# Reading a Nanobody Interface Through Its Mutants

The starting design is a 118-residue nanobody directed at a Roseivirga pacifica protein annotated as "putative MetA-pathway of phenol degradation".

Target sequence: MRRTYLFIISLCLSSLLLKAQDGPKINTDRPSASESAYLLRKGDFQIETGFLYAEFNEELLGSDNIKIQAITLNSTALRYGVSDKFELKLTQGLNKVRVNYGDGRITSDVQVVPTLIGFKANIVELGESNTQLSFQGMVGGDLFMEDGEFGQADLRLMIDQVIADNFSVGGNVAARVLNGFEDTGFAYSVYGAASLSNAAGLYLEFFGSLFGDDAFLPDSHEIDAGFTYAINPTMQVDAMVGFGLSEFANDFTFGFGFSALIPHK

Starting design: EVQLVESGGGLVQPGGSLRLSCAASGFTYKFPLSSWVRQAPGKGLEWIGRIDFDGKTDYNPSLKSLVTISRDNSKNTLYLQMNSLRAEDTATYYCARLAVNPPRRLYWGQGTTVTVSS

The two are predicted to dock like this:
Amino acid sequence: MRRTYLFIISLCLSSLLLKAQDGPKINTDRPSASESAYLLRKGDFQIETGFLYAEFNEELLGSDNIKIQAITLNSTALRYGVSDKFELKLTQGLNKVRVNYGDGRITSDVQVVPTLIGFKANIVELGESNTQLSFQGMVGGDLFMEDGEFGQADLRLMIDQVIADNFSVGGNVAARVLNGFEDTGFAYSVYGAASLSNAAGLYLEFFGSLFGDDAFLPDSHEIDAGFTYAINPTMQVDAMVGFGLSEFANDFTFGFGFSALIPHK
Amino acid sequence: EVQLVESGGGLVQPGGSLRLSCAASGFTYKFPLSSWVRQAPGKGLEWIGRIDFDGKTDYNPSLKSLVTISRDNSKNTLYLQMNSLRAEDTATYYCARLAVNPPRRLYWGQGTTVTVSS
């Protein structure tokens, strides 16, 4: 009976997946740490939303085995194509930090993530060279408030190089300012991405942040892999898992999300 | 900018009391999970206690009768009250807080020195 249910569910999902191949293909910034080098078309609107879980152990809170769980309850990006070479972007989120003390006690706090606004602009369009190169600028935090003292900014270059019909490599480099301009540093990513079908994709990614020895935030390096599936040409789901590669990185990360493209006429 | 500034240290006689303060600025999100640690001359770090975002405190058992941790979230300030001080309590005292967004290992300030001598 349970094997029959699993088989029937698998067949139904496979059938839905096959029908999802009509029309234009959604292309998202989610779920990777990289921002996509590709832009929306003029007049298109896209929403990308998701959940992320990350954890690490903390020793300075005592001799207990204390685990910090950083949970993005929701992260949402709104994207609007002003032209084929320029788009506007807005992001907002809701975070929960959960402390598991290891003795059954759990405490938590919920915080609204500051709104970021910005843009993505195409520099080199994919064509004869098989290269897509774009730039993104985002600003936010309390920069919208009168005092502006906890502002943050991200200036980012994104590249994607097509290697074969179903495979590309790419990455990002960014200059970042966090925590009211106290933490200035860089972020990087490098990925390989493969198409499994017209609807399904995979990627493997290394990414990190570099703030130097004197910064408030330590350097971090992580690896992640993710899966995307287009339910139809305008709707996509995703999932990812990640692991830390350095002392101050998250130990374990997983997430999932949903994205929808609203094309113009 | 993010800073943790400890203050209130100084010279105190044995049996005396002292209240240390830790003021924080530049945090985008207030996360009250915080701790005090100390380092006596030539010794390693010793954890004193913590306070979580519910206000619950936990202490190093060897120091529990000596110390009380409290905070004032409106001033973004953490306090350490120390009583019945002894010469072995001579140390530099540090506060540390868990950063939020993204959560990171705690950073600590420059410290404030307490000297207990007659």

All structures and outcomes here are computed predictions, and none comes from an experiment. Residues are numbered sequentially along each chain, without an antibody numbering scheme.

The nanobody sits across several target strands and loops. Its CDR2 lies against target V99, Y101, R105 and T107, while CDR3 reaches from target F56 and I68 to F216, L217 and F248. CDR1 meets target Q111 and F216, among others, and framework residues W47 and W108 rest on the target loop from L60 to G62.

Each mutant is made from, and compared with, the best design so far, called the parent sequence. Mutations are always in the binder.

## 1. Y29→G and L98→E

Y29 in CDR1 touches target Q111, and L98 in CDR3 lies against target F56 and I68. The double mutant underperforms in silico and yields no reliable pose. Placing a carboxylate against hydrophobic side chains may be costly, as may losing the tyrosine ring, but the two effects cannot be separated.

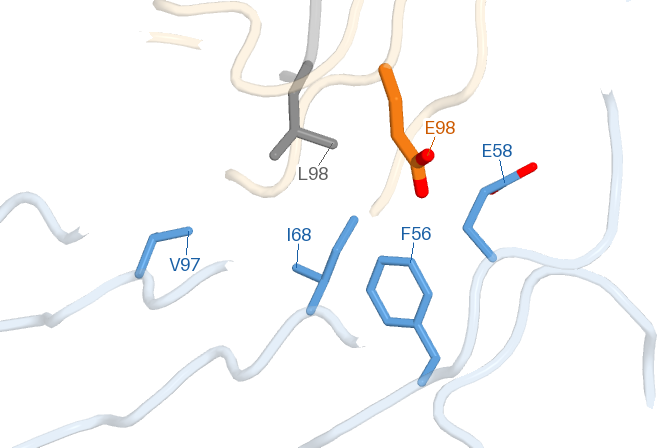
L98→E near target F56, E58, I68 and V97, with the old side chain gray, the new one orange and target residues blue. These views use one predicted model apiece and draw its polar contacts as dashes; a bond that most other predictions lack is treated as absent in the text.

## 2. K30→Y

K30 in CDR1 only grazes target D109. The mutant outperforms the parent sequence in silico, and Y30 is carried forward. The tyrosine merely brushes target D109 and Q111, but the pose shifts: binder P32 meets target V97, binder D52 gains a hydrogen bond to target T107, and binder R50 no longer crowds the like-charged target R105. The benefit probably comes through this repositioning.

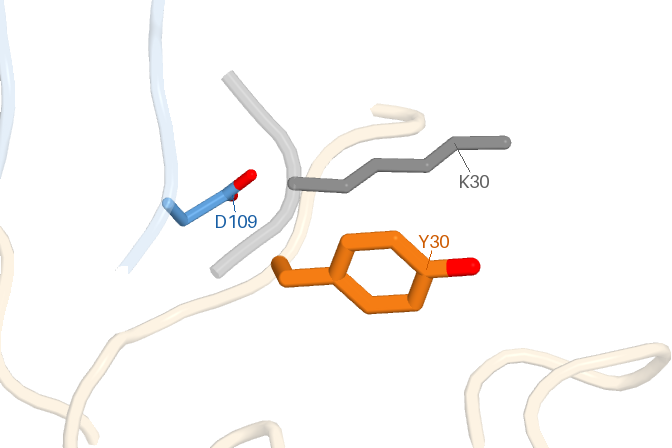
K30→Y beside target D109.

## 3. D52→S and L98→F

D52 in CDR2 hydrogen-bonds to target Y101 and T107, while L98 contacts target F56. This pair underperforms in silico, and the nanobody cannot be placed with confidence. Serine may be too short to keep both bonds, or phenylalanine too bulky for the leucine's site.

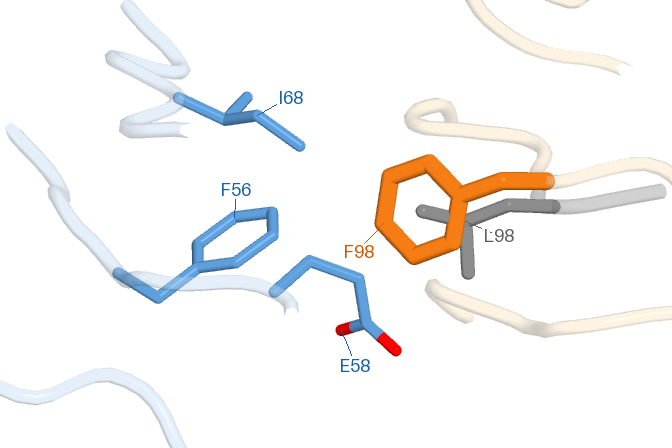
L98→F among target F56, E58 and I68.

## 4. V100→I

V100 in CDR3 rests against target F56 and V97. The mutant performs about equally in silico, so valine stays. Isoleucine keeps only the V97 contact, while binder Y30 gains a hydrogen bond to target D109. Small gains and losses appear to cancel.

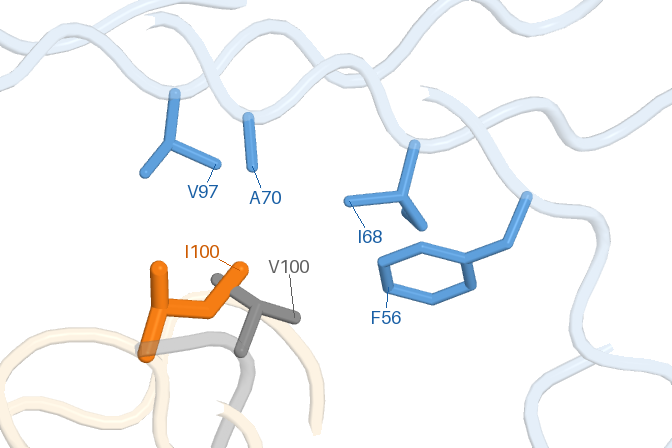
V100→I with target F56, I68, A70 and V97.

## 5. D54→A and L106→D

D54 in CDR2 touches target T107, and L106 in CDR3 touches target L60. Together the mutations outperform the parent sequence in silico, and both are kept.

Each new residue retains its predecessor's partner, although D106 brings a negative charge near target E58. The pose shifts, adding hydrogen bonds from binder Y30 to target D109 and from binder R50 to the backbone of target G62, while those to target Q111 and D183 are lost. The contacts do not clearly explain the gain, and neither mutation can be credited alone.

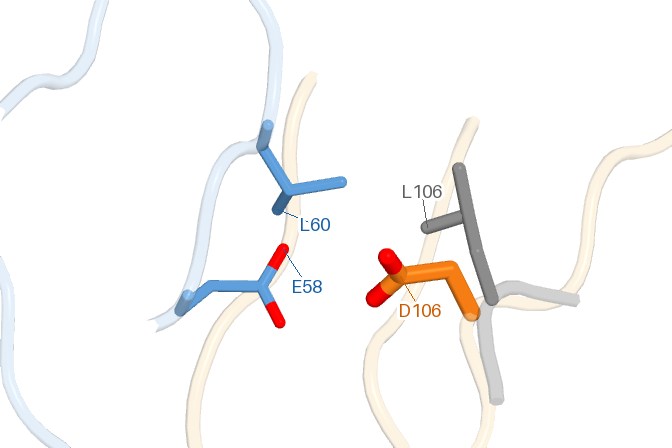
L106→D near target E58 and L60, with the old binder laid onto the new pose.

## 6. Y29→N

Y29 now leans on target N179 and hydrogen-bonds to target D183. In silico, the mutant is about level with the parent sequence, which stands. Asparagine loses the bond and scarcely reaches N179, suggesting that these contacts contribute little in this pose.

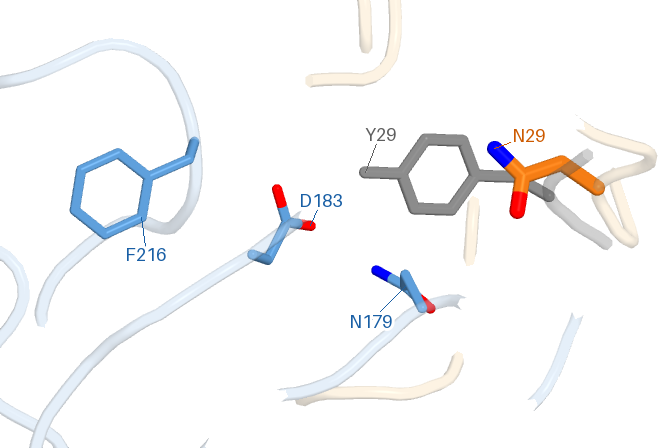
Y29→N beside target N179, D183 and F216.

## 7. D52→H

D52 sits against target T107 and hydrogen-bonds to both it and target Y101. Histidine underperforms by a wide margin in silico, leaving no dependable pose. A compact carboxylate is well suited to accepting bonds from two hydroxyl-bearing neighbours, and a larger, mostly neutral ring probably cannot reproduce that geometry.

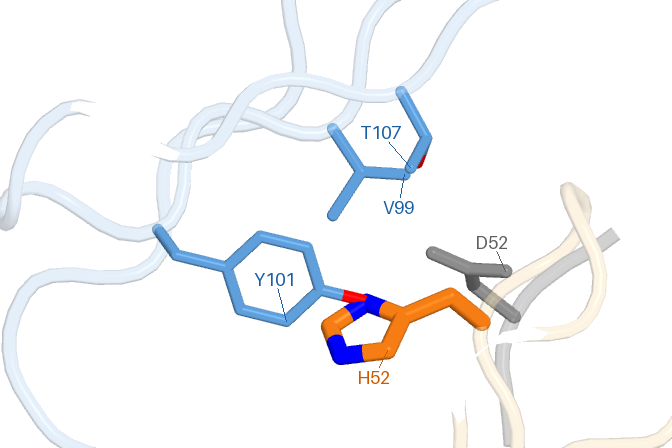
D52→H laid onto the earlier design's pose, with target V99, Y101 and T107.

## 8. L98→G

L98 nestles among target F56, E58 and I68. The mutant underperforms severely in silico and has no convincing placement. Removing the side chain likely leaves a hydrophobic gap, and glycine may also loosen CDR3.

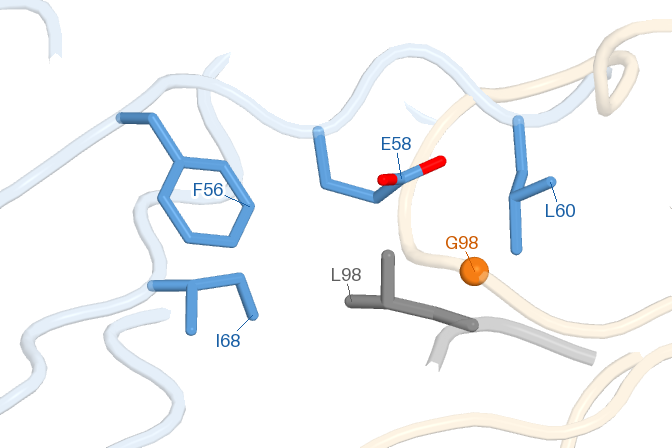
L98→G laid onto the earlier design's pose, with target F56, E58, L60 and I68.

## 9. L98→Y and R105→I

L98 contacts target F56, E58 and I68. Binder R105, also in CDR3, lies along target F216 and P218 and hydrogen-bonds to the F216 backbone. In silico, the combination greatly underperforms the parent sequence.

Y98 touches target E58 and L60, giving up F56 and I68. I105 meets target L217 and P218, but its side chain cannot donate a hydrogen bond. Either loss could account for the result.

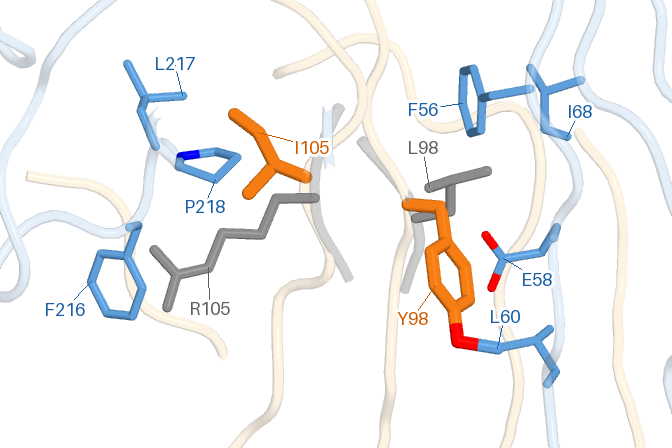
L98→Y and R105→I with target F56, E58, L60, I68, F216, L217 and P218.

## 10. Y30→R and R105→E

Y30 contacts target V97 and Q111 and hydrogen-bonds to target D109, while binder R105 engages target F216 and P218. The mutant underperforms in silico.

R30 forms a salt bridge with target D109 and a hydrogen bond to the backbone of target V110. E105 touches only target L217. The new polar contacts apparently fail to repay what is lost at one or both positions.

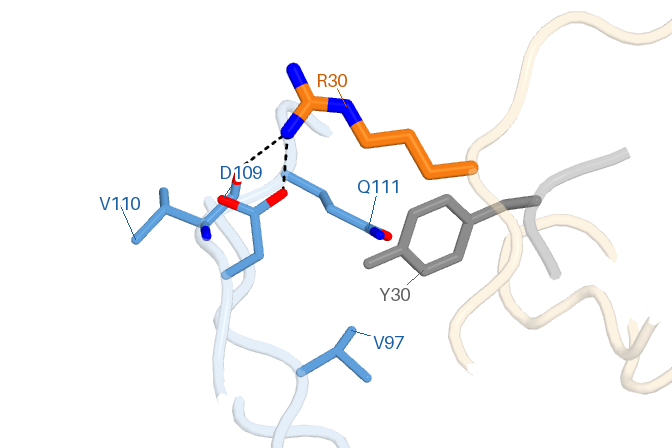
Y30→R near target V97, D109, V110 and Q111.

## 11. R105→I

Binder R105, which touches target P218 and bonds to the backbone of target F216, now changes alone. The mutant underperforms sharply in silico, with no trustworthy pose. This mutation is therefore damaging even without the L98→Y that accompanies it in mutant 9. A short, branched hydrocarbon probably lacks the reach and polar tip that suit arginine to this loop.

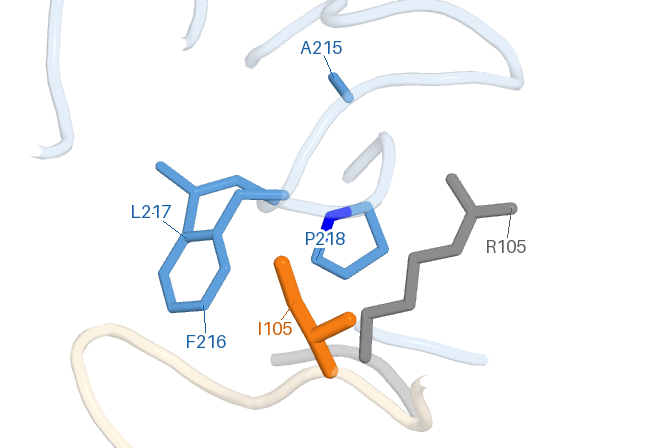
R105→I beside target A215, F216, L217 and P218.

## 12. K56→R

K56 in CDR2 lies against target Y101 and R105, placing two positive charges close together. The result is essentially unchanged in silico, and the mutation is not kept. Arginine preserves both the contacts and the charge, which plausibly explains the tie.

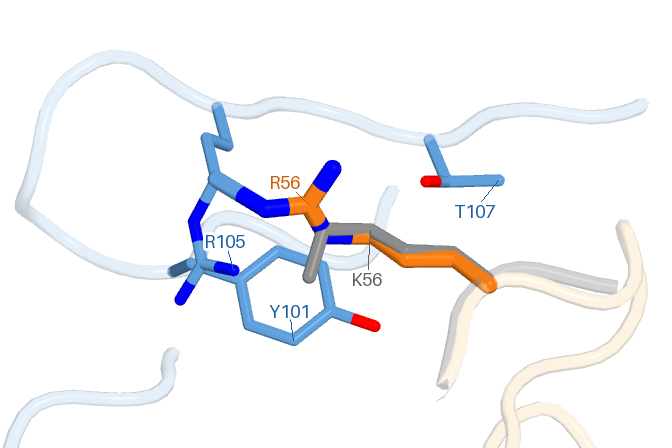
K56→R with target Y101, R105 and T107.

## 13. K56→L

The same lysine, beside target Y101 and the positively charged target R105, becomes leucine. This mutant outperforms in silico and becomes the parent sequence.

Leucine keeps both contacts and adds target T107. Since arginine makes no real difference here, relief of charge repulsion is a likely reason, along with better nonpolar packing. Elsewhere, binder Y29 gains a hydrogen bond to target N179 and contacts with target F216 and L217.

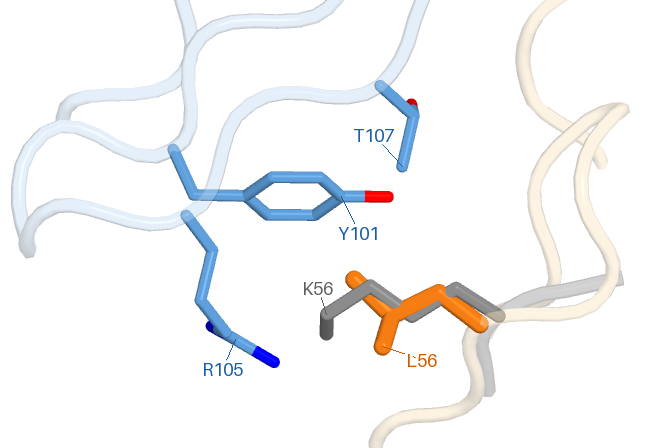
K56→L with target Y101, R105 and T107.

## 14. F27→K

F27 in CDR1 touches target E149, F150, N179 and G180. The mutant roughly matches the parent sequence in silico, so phenylalanine remains. Lysine contacts target N179 and E182, and the acidic surroundings may compensate for the lost aromatic surface.

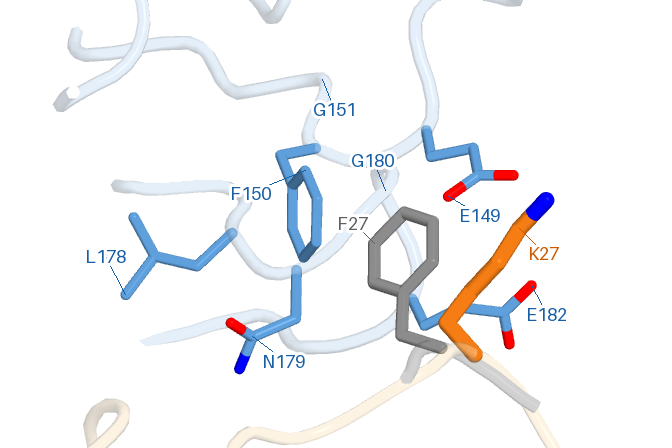
F27→K near target E149, F150, N179, G180 and E182.

## 15. R105→L

In the current parent sequence, binder R105 rests on target P218 and F248. Leucine underperforms in silico. It trades those partners for target L217, and binder V2 and F27 also lose contacts. Arginine makes no backbone hydrogen bond in this parent sequence, so its length or charge probably matters beyond that one bond.

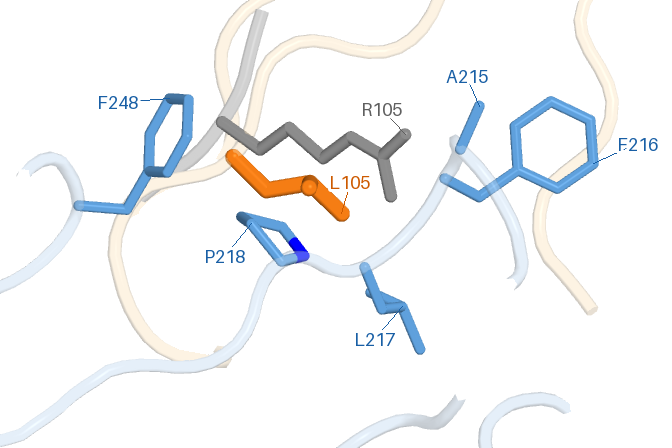
R105→L beside target A215, F216, L217, P218 and F248.

## 16. D52→I

D52 still hydrogen-bonds to target Y101 and T107. In silico, the mutant underperforms heavily, and no credible pose emerges. Isoleucine's side chain can form neither bond, which supports the inference from histidine that this site needs a precisely placed acceptor.

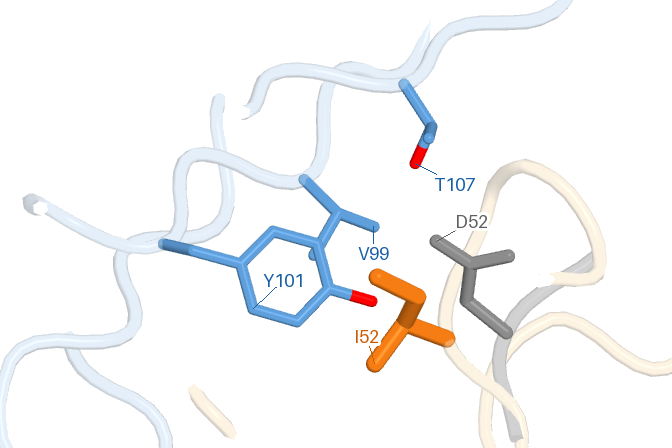
D52→I laid onto the earlier design's pose, with target V99, Y101 and T107.

## The resulting design

The best design is mutant 13, which carries K30→Y, D54→A, K56→L and L106→D. It far outperforms the starting design in silico, and its interface is predicted with confidence.

Final sequence: EVQLVESGGGLVQPGGSLRLSCAASGFTYYFPLSSWVRQAPGKGLEWIGRIDFAGLTDYNPSLKSLVTISRDNSKNTLYLQMNSLRAEDTATYYCARLAVNPPRRDYWGQGTTVTVSS

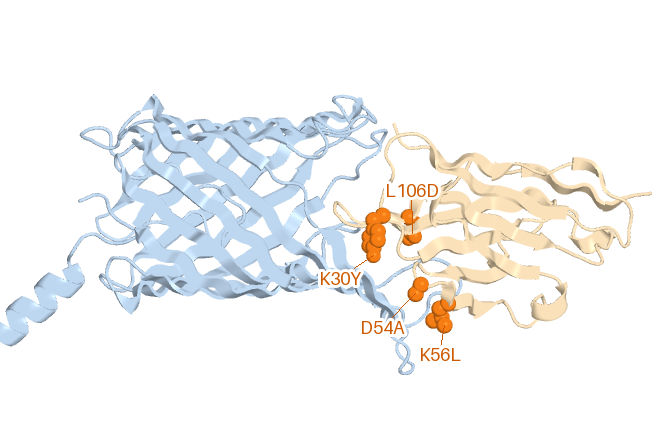
The whole final complex, with the target pale blue, the binder pale orange and side chains that differ from the start as orange spheres.

## What this target wants from a binder

The predictions favor three anchors: aspartate at binder position 52 to bridge target Y101 and T107, leucine at 98 against target F56 and I68, and arginine at 105 along the target loop from F216 to P218. They also favor tyrosine over lysine at binder position 30, and uncharged leucine at 56 beside target R105. Binder A54 and D106 are supported only as a pair, while positions 27, 29 and 100 each tolerate the one mutation tested alone.

The predictions argue against histidine or isoleucine at binder position 52, glycine at 98, aliphatic replacements at 105 and positive charge at 56. Acidic or aromatic residues at 98 and glutamate at 105 also look unfavorable, although that evidence comes only from double mutants.